# Antibody variants against a *Rhizoctonia solani* DRBM domain-containing protein

Target sequence: MSRQPDPVMTLNNILQRQGRTNALLWKETSAGPAHDPTWTVTAFIDRVEYGYGICTRKMDARQEAARKALEALMLVEMTDRL

Starting antibody Fv, with heavy (H:) and light (L:) chains each numbered sequentially: VH: EVQLVQSGAEVKKPGASVKVSCKASGYTFTPGTIHWVRQAPGQGLEWIGGIFTLLGTPFYRRKFQGRVTMTADTSTSTVYMELSSLRSEDTAVYYCARLKPGIIGFAYWGQGTLVTVSS VL: DVQVTQSPSSLSASVGDRVTITCRSSESLTEQYFGNLLSWYLHKPGKAPQLLIYEASNRASGVPDRFSGSGSGTDFTLTISSLQPEDFATYYCQQLYTPPKTFGQGTKVEIK

All structures and binding effects here are computed rather than measured.

## H:L55N

Q: H:L55 in CDR-H2 rests against target helix residue E71. What does asparagine do there?

A: Predicted affinity is far lower than for the starting design, and no reliable binding pose emerges. A polar amide probably substitutes poorly for leucine against the hydrocarbon stem of the glutamate.

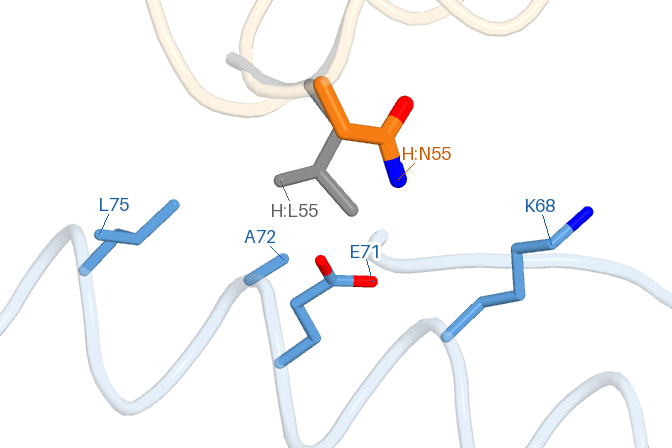
H:L55N near target E71 and A72, with the old side chain gray, the new one orange and target residues blue. Each close-up shows one of several predicted models, with close polar atoms joined by dashes; some don't hold up in repeat predictions, and the text doesn't count them.

## L:F34G and L:P99R

Q: L:F34 in CDR-L1 lies against target strand residues L25, K27 and F44, while L:P99 in CDR-L3 meets target T40. What if they become glycine and arginine?

A: This variant scores far below the start and cannot be placed with confidence. Losing the aromatic ring could leave a gap, and arginine could crowd the proline's site.

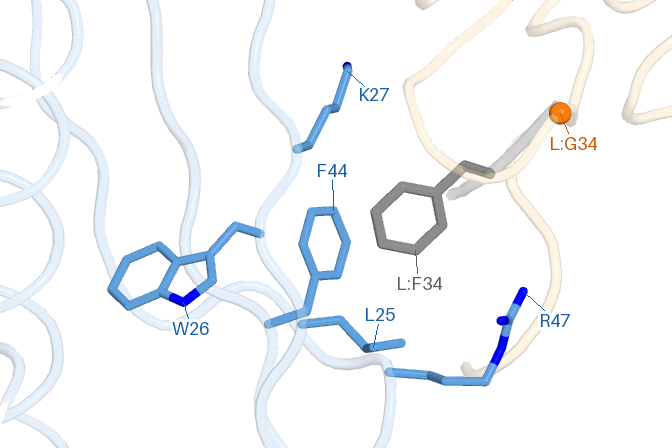
L:F34G, overlaid on the earlier pose, with target L25, K27 and F44.

## H:T57Y and H:P101W

Q: H:T57 in CDR-H2 grazes target Y52, and H:P101 in CDR-H3 sits on target V48. How do tyrosine and tryptophan compare?

A: The variant is expected to be a much weaker binder than the start, with an uncertain pose. Either ring may be too bulky, and removing proline may loosen the loop.

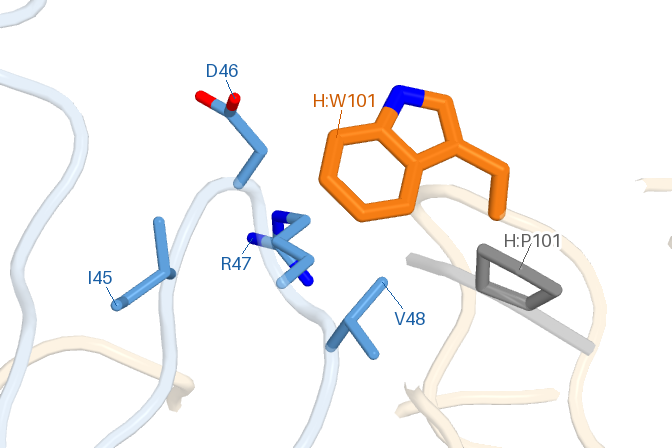
H:P101W beside target R47 and V48.

## H:T33G and H:F52P

Q: H:T33 in CDR-H1 hydrogen-bonds to target E49, and H:F52 in CDR-H2 covers the target strand from E49 to Y52. What happens with glycine and proline?

A: Predicted affinity falls far below that of the start, and no convincing complex is modelled. Both the hydroxyl and the broad ring are gone, and either loss could be responsible.

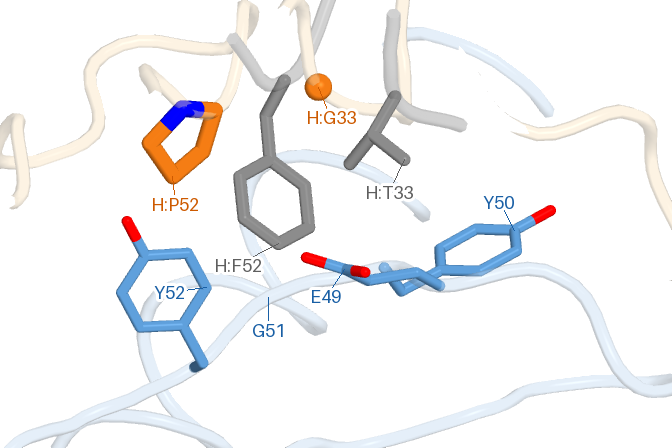
H:F52P and H:T33G along target E49 to Y52.

## H:L55Y

Q: What if H:L55, which contacts target E71, becomes tyrosine?

A: It scores far below the start, without a dependable pose. Since asparagine also fares poorly, the site seems to prefer a medium-sized aliphatic side chain.

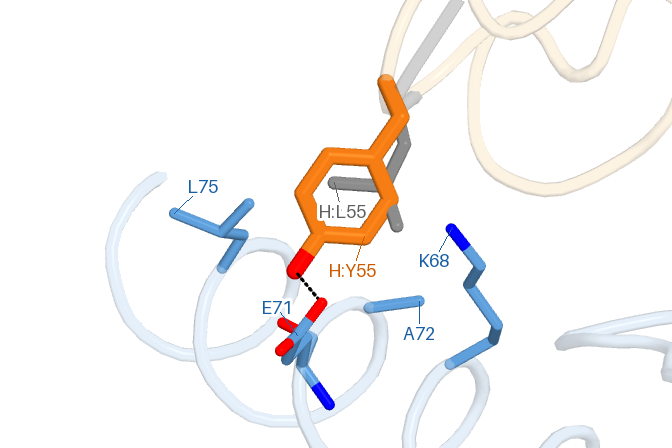
H:L55Y near target K68, E71, A72 and L75.

## L:F34I

Q: How does isoleucine do in place of L:F34, against target L25, K27 and F44?

A: A much weaker binder than the start is expected, and its placement is unresolved. Hydrophobicity alone appears insufficient: a branched side chain probably cannot span the surface that a flat ring covers.

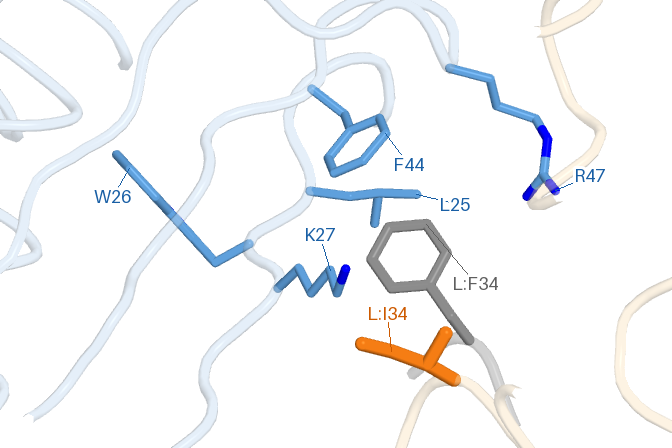
L:F34I, overlaid on the earlier pose, with target L25, K27 and F44.

## H:G102W and H:I103Q

Q: In CDR-H3, H:G102 hydrogen-bonds backbone to backbone with target loop residue R47, while H:I103 has no lasting contact. What do tryptophan and glutamine change?

A: The pair scores far below the start and yields no trustworthy pose. The backbone may need glycine's small size or flexibility to reach the target, though glutamine could also contribute.

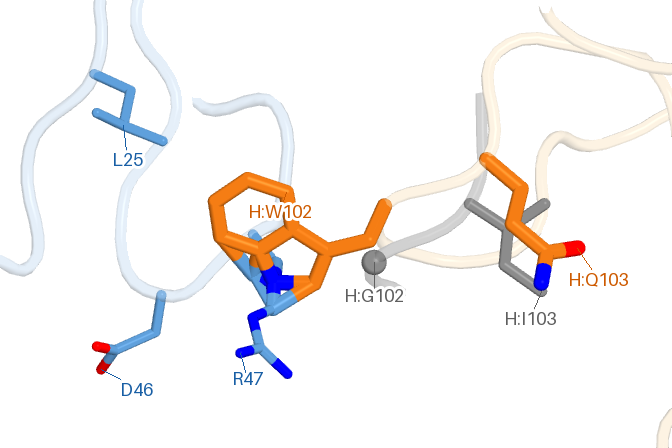
H:G102W and H:I103Q near target L25, D46 and R47.

## H:T57N and L:Y33Q

Q: H:T57 brushes target Y52, and L:Y33 in CDR-L1 brushes target W26. What about asparagine and glutamine?

A: Predicted affinity is higher than for the start, making this the best design so far, and both mutations carry forward. H:N57 lightly touches target K68, L:Q33 skims target L25 and W26, and H:L55 gains packing against target K68. That closer fit to the helix may help, but neither mutation can be credited alone.

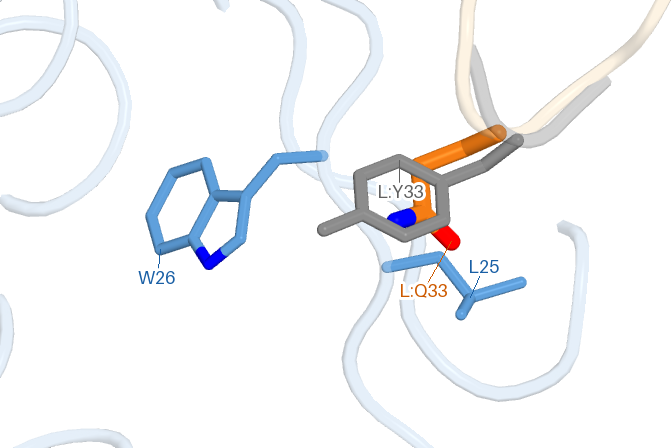
L:Y33Q beside target L25 and W26.

## L:F34Y and L:L96Y

Q: L:F34 covers target L25, K27 and F44, and the backbone of L:L96 in CDR-L3 hydrogen-bonds to that lysine. What if both become tyrosine?

A: The variant scores far below the best design so far, and its pose is uncertain. An added hydroxyl may be unwelcome on the phenylalanine's hydrophobic patch, although L:L96Y could share the blame.

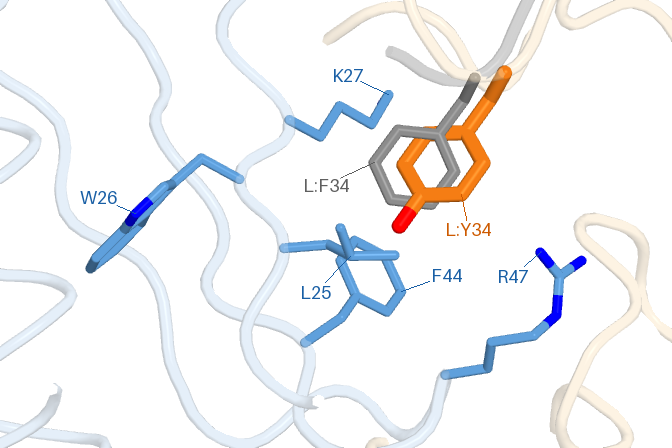
L:F34Y near target L25, K27 and F44.

## H:N57R and L:F34G

Q: H:N57 just reaches target K68, while L:F34 presses on target L25, K27 and F44. How do arginine and glycine fare?

A: Predicted affinity is far lower than for the best design so far, with no reliable pose. Every replacement of L:F34 has come with a large drop, which points to the missing ring. Arginine might also repel target K68.

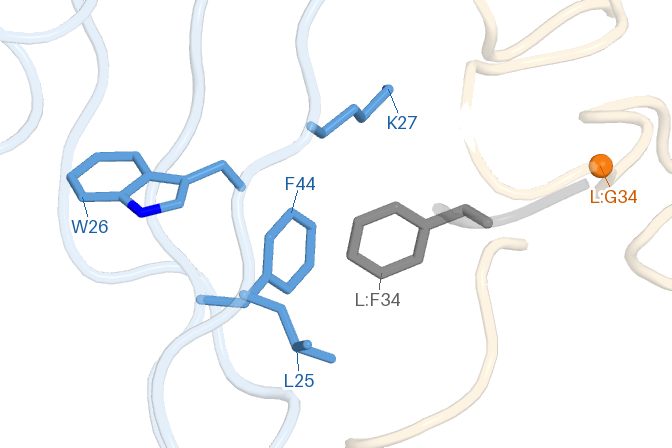
L:F34G, overlaid on the earlier pose, with target L25, W26, K27 and F44.

## L:K101Y

Q: L:K101 in CDR-L3 sits near another positive charge, target K27. What does tyrosine do here?

A: This variant is expected to be a stronger binder than the best design so far, so the mutation stays. L:Y101 hydrogen-bonds to target K27. The gain likely comes from exchanging charge repulsion for a neutral hydrogen-bond partner.

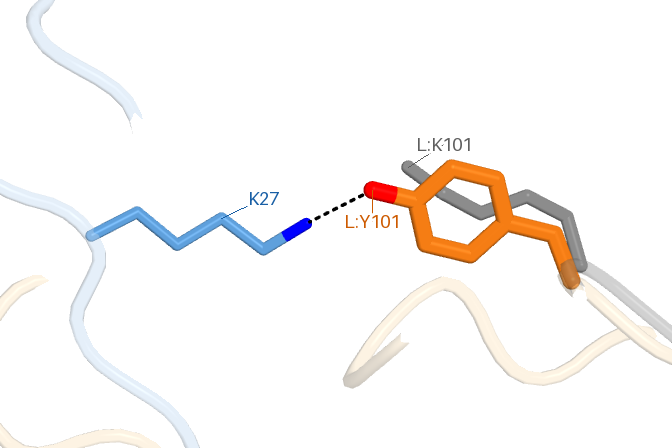
L:K101Y beside target K27.

## L:Q33Y and L:G35A

Q: In CDR-L1, L:Q33 now rests on target L25, and L:G35 makes no persistent contact. What follows from tyrosine and alanine?

A: The result scores far below the best design so far. L:Y33 still meets target L25, L:E31 loses its packing on target T29, and L:E55 gains a salt bridge to target R47. These contacts hardly explain so large a drop; the loop may need glycine to keep its shape.

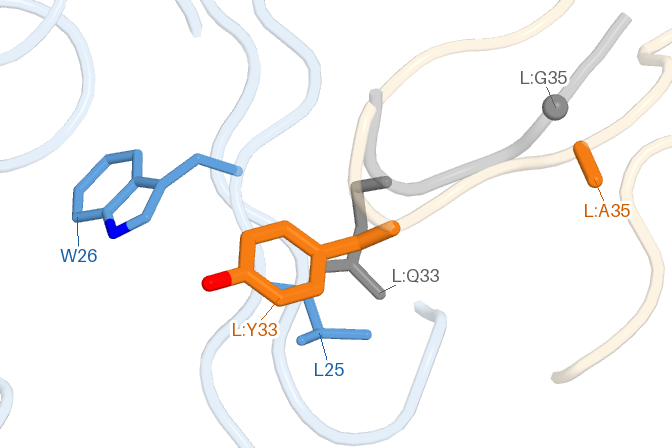
L:Q33Y and L:G35A near target L25 and W26.

## H:P31K

Q: H:P31 in CDR-H1 nestles against target V48, Y50 and V76. How does lysine compare?

A: Against the best design so far, predicted affinity is much lower. Lysine only grazes target V48 and Y50, H:G32 loses its backbone hydrogen bond to target E49, and H:L55 leaves target K68. Proline probably both fills this hydrophobic spot and positions the neighbouring backbone.

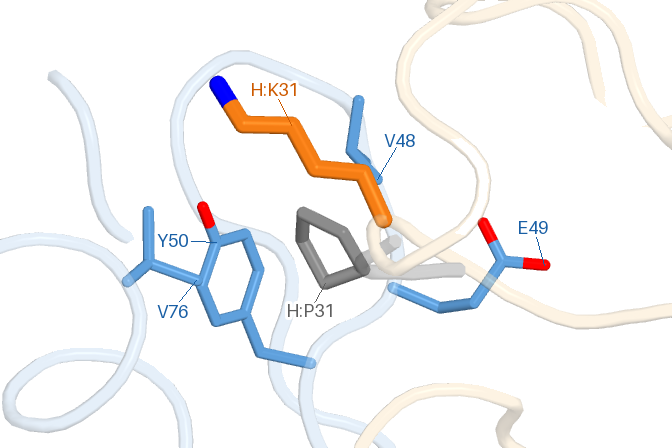
H:P31K among target V48, E49, Y50 and V76.

## L:T30V and L:L96W

Q: L:T30 in CDR-L1 has no stable target contact, and L:L96 reaches target K27 through a backbone hydrogen bond. What if they become valine and tryptophan?

A: The variant scores above the best design so far, and both mutations are kept. L:V30 stays off the target and L:W96 retains the backbone bond. L:T98 gains packing on target A31 but loses a hydrogen bond to target T29, and H:I104 loses packing on target F44. These mixed changes leave the gain unexplained, though either mutation might adjust loop shape.

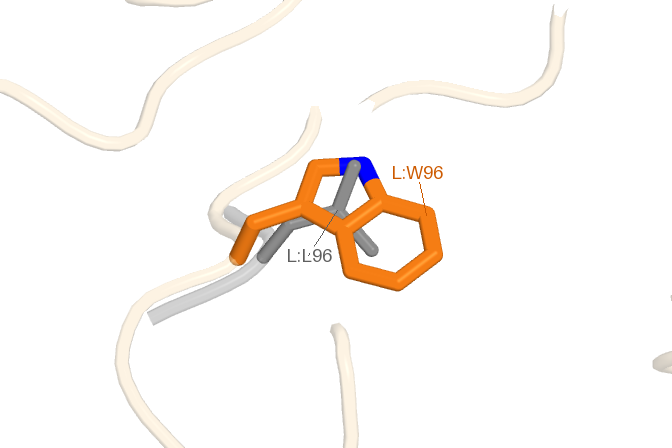
L:L96W, with no target residue close enough to draw.

## L:E31D and L:P99R

Q: L:E31 in CDR-L1 lies against target K27 and T29 and hydrogen-bonds to the backbone of target E28, while L:P99 contacts target T40. What do aspartate and arginine bring?

A: The variant is expected to be a far weaker binder than the best design so far. L:D31 scarcely reaches target K27, while L:R99 forms a salt bridge with target E49. Among other shifts, L:Q33 gains a hydrogen bond to target W26, but backbone bonds from H:G102 to target R47 and L:Y97 to target T29 disappear. Aspartate may be too short, and arginine may displace nearby loops.

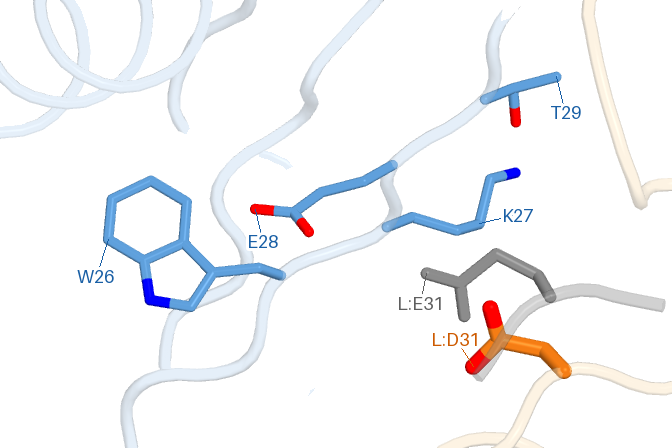
L:E31D along target W26 to T29.

## H:P31W and L:E27S

Q: H:P31 sits against target Y50 and V76, and L:E27 in CDR-L1 skims target S30. How do tryptophan and serine do?

A: Predicted affinity is far lower than for the best design so far. H:W31 only brushes target V48 and Y50, and L:S27 has no lasting contact. Backbone bonds from H:G32 to target E49 and L:Y97 to target K27 vanish, as does H:L55 packing on target K68. The resemblance to H:P31K suggests that losing proline is the main cost.

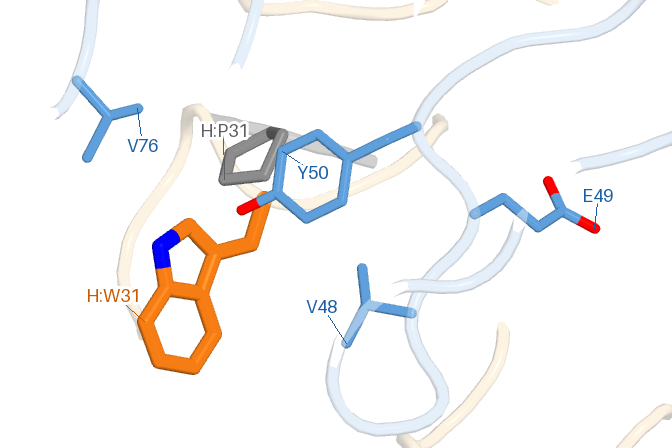
H:P31W among target V48, E49, Y50 and V76.

## The final design

The best design overall combines H:T57N, L:T30V, L:Y33Q, L:L96W and L:K101Y. Its predicted affinity is far higher than the start's, and its interface is modelled with confidence.

Final sequence: VH: EVQLVQSGAEVKKPGASVKVSCKASGYTFTPGTIHWVRQAPGQGLEWIGGIFTLLGNPFYRRKFQGRVTMTADTSTSTVYMELSSLRSEDTAVYYCARLKPGIIGFAYWGQGTLVTVSS VL: DVQVTQSPSSLSASVGDRVTITCRSSESLVEQQFGNLLSWYLHKPGKAPQLLIYEASNRASGVPDRFSGSGSGTDFTLTISSLQPEDFATYYCQQWYTPPYTFGQGTKVEIK

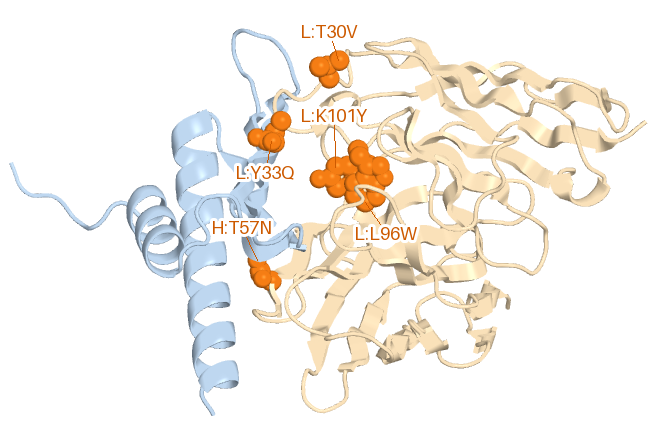
The final complex, with the target pale blue, the binder pale orange and side chains that differ from the start as orange spheres.

## What this target wants from a binder

On the heavy chain, the predictions favor proline at H:31 against target Y50 and V76, and leucine at H:55 against the target helix at K68, E71 and A72. Paired mutations also support, less directly, keeping the H:T33 hydroxyl and H:F52 ring along target E49 to Y52, and compact H:P101 and H:G102 beside target V48 and R47.

On the light chain, they favor phenylalanine at L:34 over target L25, K27 and F44. Target K27 is best met with hydrogen-bond partners, namely L:Y101 and the backbones of L:W96 and L:Y97. L:E31, L:G35 and L:P99 look worth keeping, though each is changed only in a pair.

The predictions argue against a positive charge beside target K27, smaller replacements for contacting aromatic rings, and bulky residues in place of interface prolines or glycines. A new salt bridge does not ensure higher predicted affinity when packing or backbone hydrogen bonds are lost elsewhere.